The target is an Arm DNA-binding domain-containing protein from Flavobacteriales, possibly just one domain of it. Its site combines a largely hydrophobic helical face with neighboring strands and loops, and the binder is an antibody Fv.

Target: MEIHKLNLLFIISRSRTNKQGLAPINCRLTYKEQRKQFATGLFIKPIHWQNSEQRAHPPNEENNFINTQVSLIQKALFTFYSSKIRNKI

Starting antibody: VH: EVQLVESGGGLVQPGGSLRLSCAASEFTFSDYFMSWVRQAPGKGLEWVSVIIPDEAIFYADSVKGRFTISRDNSKNTLYLQMNSLRAEDTGVYYCARLRGFIFRYWGQGTLVTVSS VL: DIQMTQSPSSLSASVGDRVTITCQASQDIGGNLNWYQQKPGKAPKLLIFDARKLRTGVPSRFSASGSGTDFTFTISSLQPEDIATYYCHQSLVFRSTFGQGTRLEIK

Computed backbone of the complex, before any changes:
């Protein structure tokens, strides 16, 4: 059985920053050496996104919501891809 | 403004099939998580399925193996293929666009009746 | 699955009354609780998300609070247009679950 690693990277699209100063958050998904990118429907002020931590800072109501949703998306995708590996057995 | 319009509901016998459609407009369809939520007559809301763009799909246990969610980004349309229908599948089916895991925008719903 | 229990199942109140609806989760969901309004014959509509945050355009008479397992939803002064069924919803996981609903009527 071949083991494939799922890698997720959340990326802000600064060039798509709206008039309220919010940029969309995209997710780059790498699996079986194929890469896809999709928007999450989440938006953040670019200065609040810490790319190295893959989280929003500082703590506040909006940033806490963003971090919660990012974490939930990560968990869902890791669960999904773990199921795909199991189902091949 | 975000618009979601469901269609394809109707009367079907147990064991039958229906395909529901949800036409989306006024947003970049391919960029959003989409979901189906249903409501039996006089009952509460029940989540059915969610699709994360083109890749990850989740189902309620009550429909797994019988229902298939899909999307066609070139037509801005979400689908629900419903096979092996049962009386308990009767209800209004809503299409929803998510913000995170939250159902922010809903369509008007389409009625599915599964009856002998 | 995370069970969501709403109380009461129905209630009648007069215009101007304070109305409170409760929702209890079977496990700790943090602040991942949302409230929807469904008027008769209409689709549900998001009012409150992340336990207490009002969606833009929602009147300030609507409020909510709670964390963990116990949550409340309040209408401070009931208006005729608030006739609806109200649902709580946990969004901690993709396998969303809703309370059974609370049907609100005007006396």
């Amino acid at each position: 059985m071949e083991i494939h690693k799922l890698n997720l990277l959340f990326i802000i699209s600064r060039s798509r920053t709206n008039k309220q100063g919010l940029a969309p958050i995209n997710c780059r998904l790498t699996y079986k050496e194929q890469r896809k990118q999709f928007a999450t429907g989440l938006f953040i002020k670019p200065i609040h996104w810490q790319n190295s931590e893959q989280r929003a800072h500082p703590p506040n109501e909006e940033n806490n919501f963003i971090n919660t949703q990012v974490s939930l998306i990560q968990k869902a995708l890791f669960t999904f891809y773990s199921s795909k590996i199991r189902n091949k057995i | 403004e975000v618009q979601l319009v469901e269609s394809g509901g109707g009367l079907v016998q147990p064991g039958g099939s229906l395909r529901l459609s949800c036409a989306a407009s006024e947003f970049t369809f391919s960029d959003y998580f989409m979901s189906w939520v249903r409501q039996a007559p006089g009952k509460g809301l029940e989540w059915v399925s969610v699709i994360i763009p083109d890749e990850a799909i989740f189902y309620a246990d009550s429909v797994k193996g019988r229902f298939t969610i899909s999307r066609d980004n070139s037509k801005n349309t979400l689908y629900l293929q419903m096979n092996s229908l049962r009386a308990e599948d009767t209800g209004v089916y809503y299409c929803a666009r998510l913000r995170g895991f939250i159902f922010r925008y809903w369509g008007q719903g389409t009625l599915v009746t599964v009856s002998s | 699955d995370i069970q969501m229990t709403q109380s009461p199942s129905s209630l009648s109140a007069s215009v101007g009354d304070r109305v409170t609806i409760t929702c209890q989760a079977s496990q700790d969901i943090g602040g991942n609780l949302n409230w929807y309004q469904q008027k008769p014959g209409k689709a549900p509509k998001l009012l409150i998300f992340d336990a207490r945050k009002l969606r833009t355009g929602v009147p300030s008479r609507f409020s909510a609070s709670g964390s963990g397992t116990d949550f409340t939803f309040t209408i401070s002064s009931l208006q005729p247009e608030d006739i609806a069924t109200y649902y709580c919803h946990q969004s901690l996981v993709f396998r969303s679950t809703f309370g059974q609903g609370t049907r609100l009527e005007i006396k």

Numbering runs sequentially along each chain, with no antibody scheme applied. At the start, the third heavy-chain loop lies against target F65, Q69, L72 and I73, while the first two cover F38 through G41 and reach A76 and F80. Salt bridges form with target R16, K36, E61 and E62. All structures and binding outcomes here are computational estimates, and none has been measured.

## Design 1: Three small footholds

Heavy-chain Y32H with light-chain N32D+F49M ranks far worse than the start, our first parent sequence. Originally, heavy-chain Y32 rests on target G41, and the two light-chain residues skim the helix. The variant cannot be placed reliably, so its contacts offer no explanation.

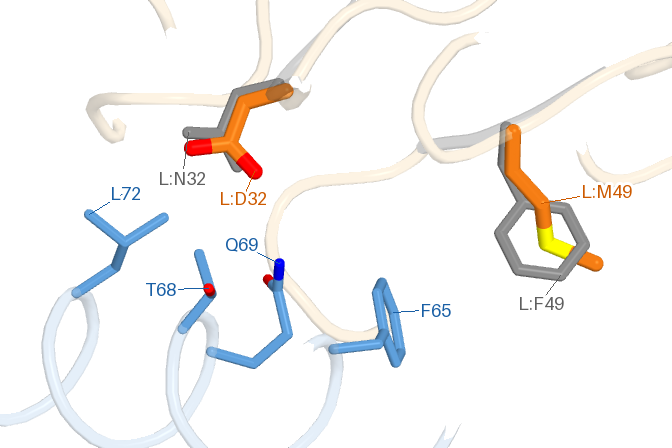
Light-chain N32D+F49M is overlaid on the parent pose near target F65, T68, Q69 and L72, with old side chains gray, new ones orange and target residues blue. In every panel, a dashed line is a polar contact in that particular model; the discussion ignores those that don't recur across predictions.

## Design 2: Heavy-chain hydrophobics

With heavy-chain I52G+F101I+I102E, predicted affinity falls sharply. Glycine gives up the packing on target F38, and glutamate only grazes F65. The new isoleucine keeps a backbone hydrogen bond to target Q69 and contact with L72, but misses I73. Stripping nonpolar contact from three places probably drives the loss.

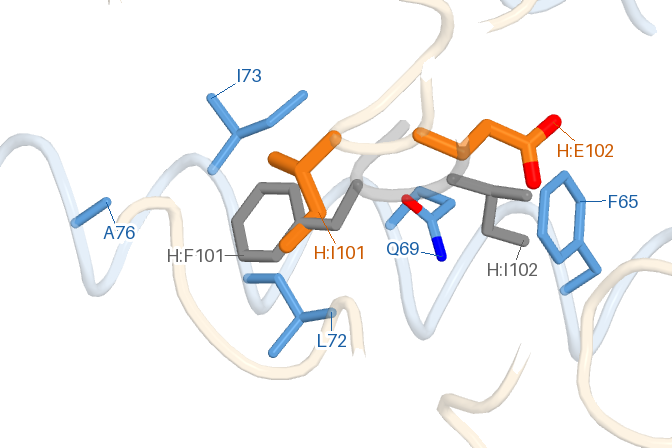
Heavy-chain F101I+I102E is shown with target F65, Q69, L72, I73 and A76.

## Design 3: Two charges and a ring

Heavy-chain D31F+F101N with light-chain R52H is inferior by the score. The salt bridges to target R16 and E61 disappear. Heavy-chain N101 still meets target L72 but loses I73 and the hydrogen bond to Q69, suggesting that a small amide suits this greasy patch poorly.

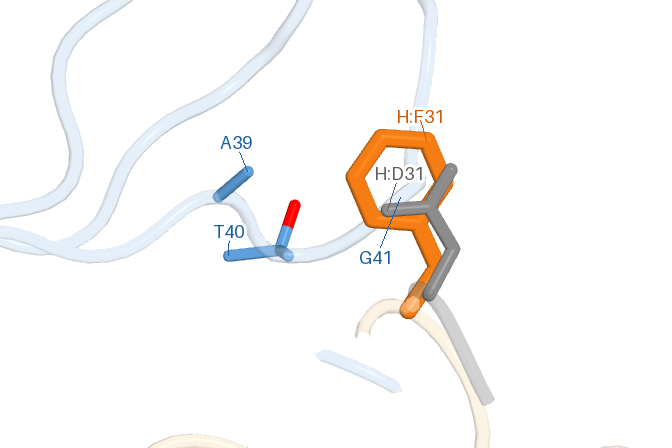
Heavy-chain D31F appears beside target A39, T40 and G41, with the old binder overlaid on the new pose.

## Design 4: Both third loops

Heavy-chain G100L with light-chain S91D+L92I brings a large predicted loss and no dependable pose. In the parent sequence, the glycine lies close to target T40, L42 and Q69, where leucine may not fit. Both light-chain positions brush target L72, an unlikely partner for aspartate.

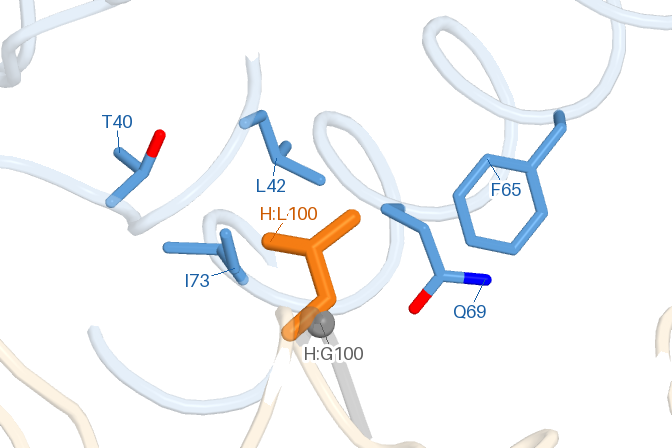
Heavy-chain G100L is overlaid on the parent pose among target T40, L42, F65, Q69 and I73.

## Design 5: First and third heavy-chain loops

Heavy-chain D31T+Y32W+G100L ranks far worse. Threonine removes the charge that pairs with target R16, tryptophan enlarges the ring over G41, and leucine again adds bulk near Q69. Crowding is plausible, though the modelled complex is too uncertain to confirm it.

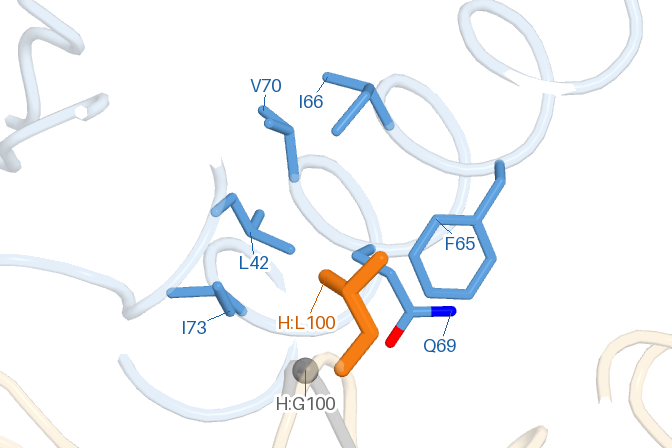
Heavy-chain G100L, placed on the parent pose, is drawn with target L42, F65, I66, Q69, V70 and I73.

## Design 6: Flanks of the second heavy-chain loop

For heavy-chain I52A+F58Y, predicted affinity falls steeply, and no trustworthy pose emerges. Alanine shortens a side chain that leans on target F38, while tyrosine adds a hydroxyl to the ring against A76 and F80. A cavity or a buried polar group could each be costly.

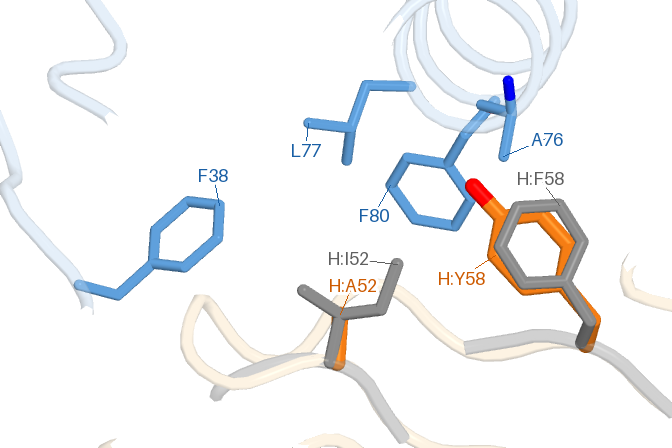
Heavy-chain I52A+F58Y is overlaid on the parent pose beside target F38, A76, L77 and F80.

## Design 7: Along the helix

Heavy-chain I102Y with light-chain R52S+L92R is far inferior by the score. The changes put a larger ring by target F65, remove the charged partner of E61 and add a positive charge near L72. With the antibody's placement unresolved, the cause stays open.

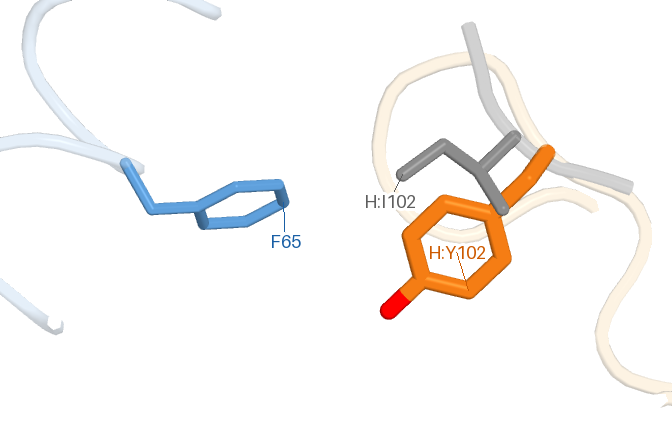
Heavy-chain I102Y is shown next to target F65.

## Design 8: Histidine and two branched side chains

Heavy-chain D31H+I52L with light-chain F49I gives a large predicted loss. The original residues meet target R16, F38 and, faintly, F65, respectively. No reliable new contacts are available, although even leucine's different branching could disturb the fit against target F38.

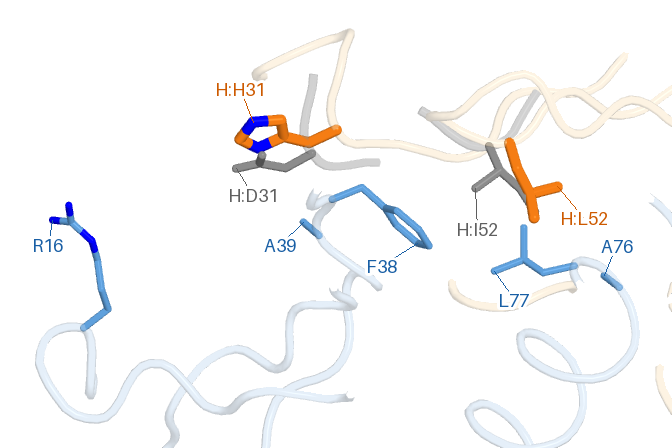
Heavy-chain D31H+I52L appears with target R16, F38, A39, A76 and L77.

## Design 9: Edge charges and a valine

Heavy-chain D54K+G100V with light-chain K53N ranks far worse. The pose is uncertain, but the parent geometry suggests three liabilities: a positive charge near target K36, a branched side chain near L42 and Q69, and one less salt bridge to E62.

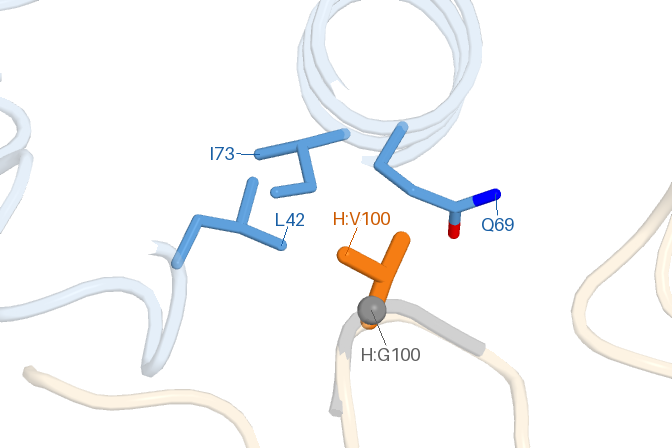
Heavy-chain G100V is overlaid on the parent pose near target L42, Q69 and I73.

## Design 10: Two serines and an isoleucine

With heavy-chain D54S+G100S and light-chain R52I, predicted affinity falls a long way, again without a settled pose. Even serine may be too much near target Q69, or the loop may need glycine's backbone freedom. However, the charges facing target K36 and E61 also go, so glycine's role is not isolated.

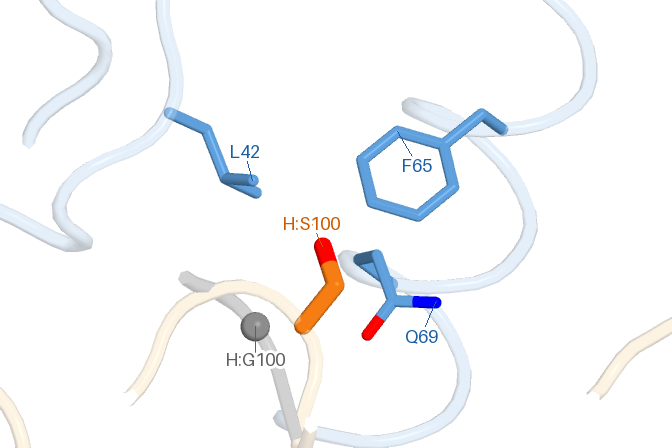
Heavy-chain G100S, placed on the parent pose, sits beside target L42, F65 and Q69.

## Design 11: Position 53 in both chains

Heavy-chain P53S with light-chain K53I delivers a large predicted gain. Serine keeps proline's contact with target F38, and neighboring heavy-chain D54 gains a salt bridge to target K36, perhaps because the loop is less constrained. On the light chain, a salt bridge to target E62 gives way to isoleucine packing against E61, whose side chain offers nonpolar carbons as well as a charge. Either change could be responsible, and both enter the new parent sequence.

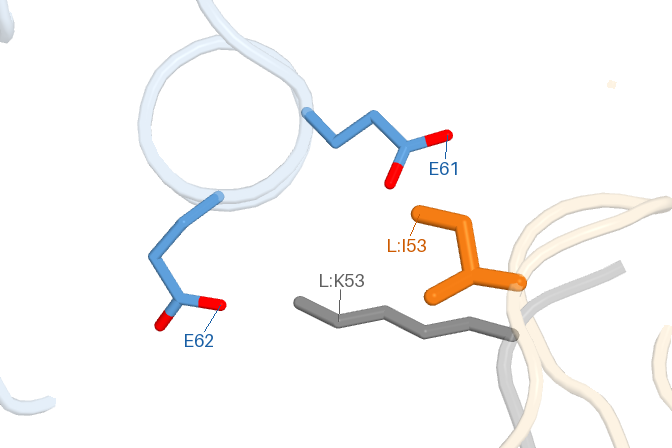
Light-chain K53I is shown with target E61 and E62.

## Design 12: The far end of the helix

Adding heavy-chain A56I+I57K and light-chain L92D makes predicted affinity rise. Where alanine reaches only target F80, isoleucine spans L77 and F80. Heavy-chain K57 stays peripheral, and light-chain D92 comes near target K75 without forming a salt bridge.

Some polar contacts are lost, including the bridge from heavy-chain D54 to target K36 and the hydrogen bond from heavy-chain E55 to target Y81. Fuller hydrophobic packing may outweigh them. All three changes join the parent sequence.

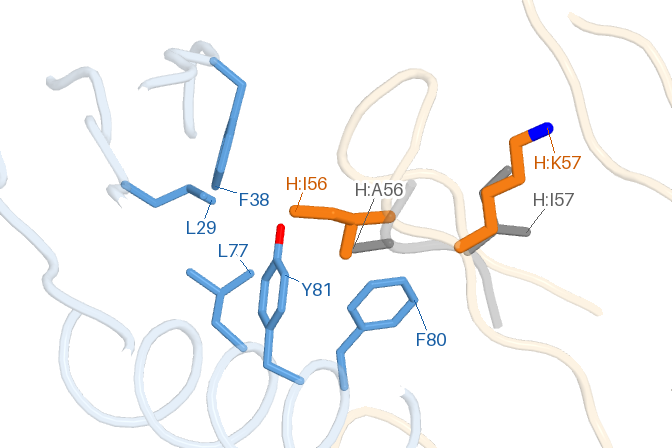
Heavy-chain A56I+I57K is drawn with target L29, F38, L77, F80 and Y81.

## Design 13: Three charged positions

Heavy-chain D31Y+R99K with light-chain R52Y ranks far worse than the updated parent sequence. Heavy-chain Y31 lies against target A39 and F43, and heavy-chain K99 retains contact with F65, but the salt bridges to R16, E62 and E61 all vanish. Lysine preserves the charge yet apparently cannot reproduce arginine's reach or geometry.

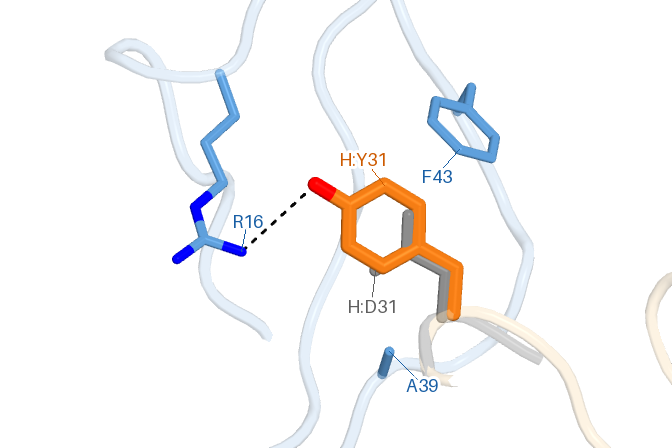
Heavy-chain D31Y appears beside target R16, A39 and F43.

## Design 14: Arginine, valine and alanine

Heavy-chain S30R+F101V with light-chain R52A is far inferior by the score. Valine makes a backbone hydrogen bond to target Q69 but loses the ring's packing across L72, I73 and A76. The new arginine sits near the like charge of target R16, and alanine abandons E61. Each could contribute.

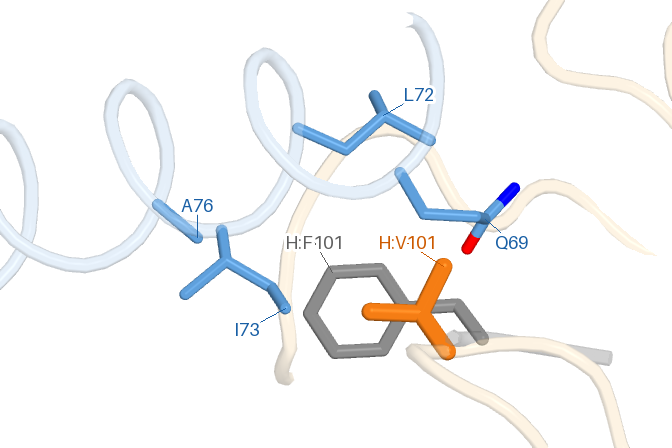
Heavy-chain F101V is shown with target Q69, L72, I73 and A76.

## Design 15: Between strand and helix

Heavy-chain F33Y with light-chain I53V+S91K produces a large predicted loss. Tyrosine keeps target T40 but loses F38 and I73, possibly because its hydroxyl fits badly between nonpolar residues. The shorter valine scarcely reaches target E61, and the lysine's new packing on L72 evidently does not compensate.

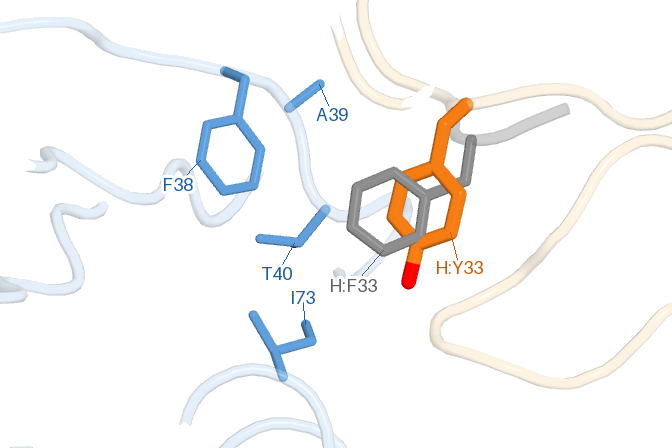
Heavy-chain F33Y is drawn among target F38, A39, T40 and I73.

## Design 16: Similar chemistry, different shapes

With heavy-chain F58I+I102M and light-chain D50E, predicted affinity falls. Methionine and glutamate both preserve contact with target F65, whereas heavy-chain I58 holds F80 but lets go of A76. The missing ring is a reasonable suspect, though light-chain F94 also loses target T79.

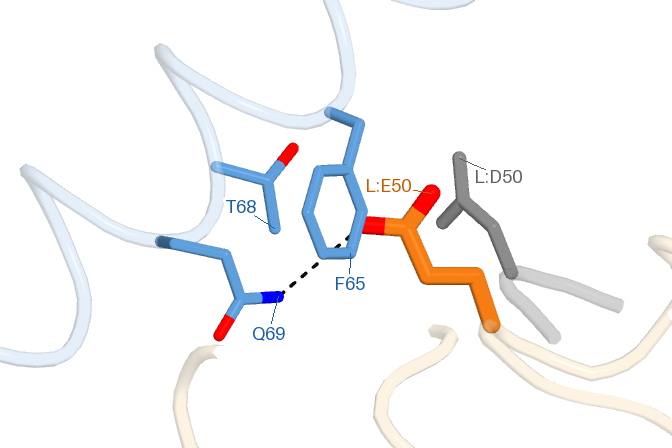
Light-chain D50E appears with target F65, T68 and Q69.

## Design 17: Opposite rims

Heavy-chain D31N+Y32S with light-chain F94P ranks about the same, so the parent sequence stays. The heavy-chain changes give up the salt bridge to target R16, a backbone hydrogen bond to G41 and packing on G41 and F43. Proline keeps target A76 but not T79. These contacts seem dispensable, although new packing between light-chain N32 and target L72 may offset their loss.

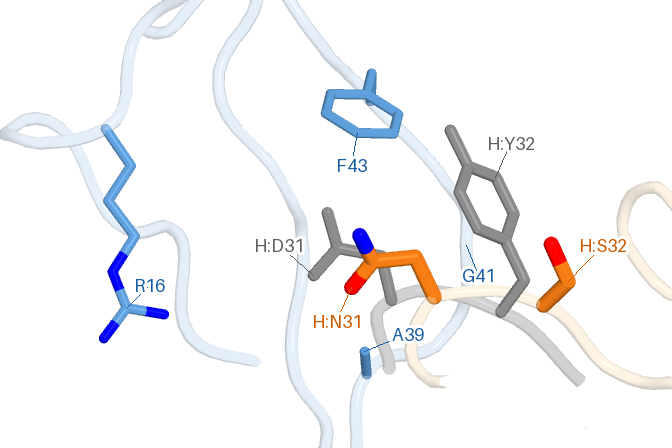
Heavy-chain D31N+Y32S is shown with target R16, A39, G41 and F43.

## What the predictions favor

The best overall is design 12, which ranks far better than the start and has a confidently modelled interface. It carries heavy-chain P53S+A56I+I57K and light-chain K53I+L92D.

Final antibody: VH: EVQLVESGGGLVQPGGSLRLSCAASEFTFSDYFMSWVRQAPGKGLEWVSVIISDEIKFYADSVKGRFTISRDNSKNTLYLQMNSLRAEDTGVYYCARLRGFIFRYWGQGTLVTVSS VL: DIQMTQSPSSLSASVGDRVTITCQASQDIGGNLNWYQQKPGKAPKLLIFDARILRTGVPSRFSASGSGTDFTFTISSLQPEDIATYYCHQSDVFRSTFGQGTRLEIK

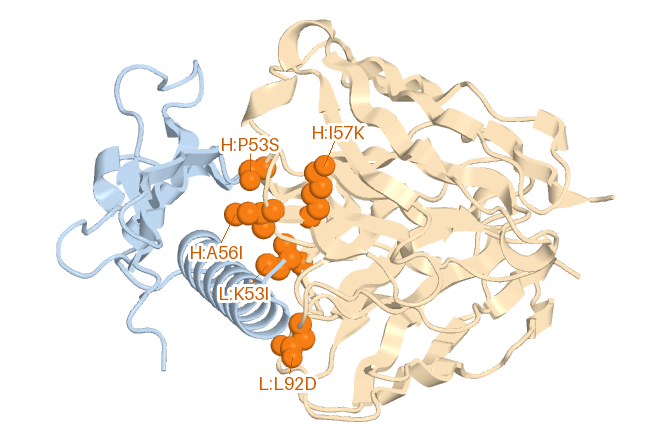
The final complex shows the target in pale blue and the antibody in pale orange, with side chains that differ from the start as orange spheres.

The predictions favor a closely fitted hydrophobic core. On the heavy chain, that means F33 spanning target F38 and I73, I52 against F38, I56 over L77 and F80, and F58 over A76 and F80. Heavy-chain F101 supplies a broad ring for target L72, I73 and A76, while heavy-chain I102 covers F65.

At the acidic end of the helix, they favor arginines: heavy-chain R99 for target E62 and light-chain R52 for target E61. Isoleucine at light-chain 53, paired with serine at heavy-chain 53, is also preferred. Heavy-chain 31 and 32 and light-chain 94 look more tolerant.

Because every design combines changes, these preferences remain inferences. The pattern argues against replacing heavy-chain G100, shrinking the core side chains or making them polar, removing either arginine, and placing positive charge beside target R16 or K36.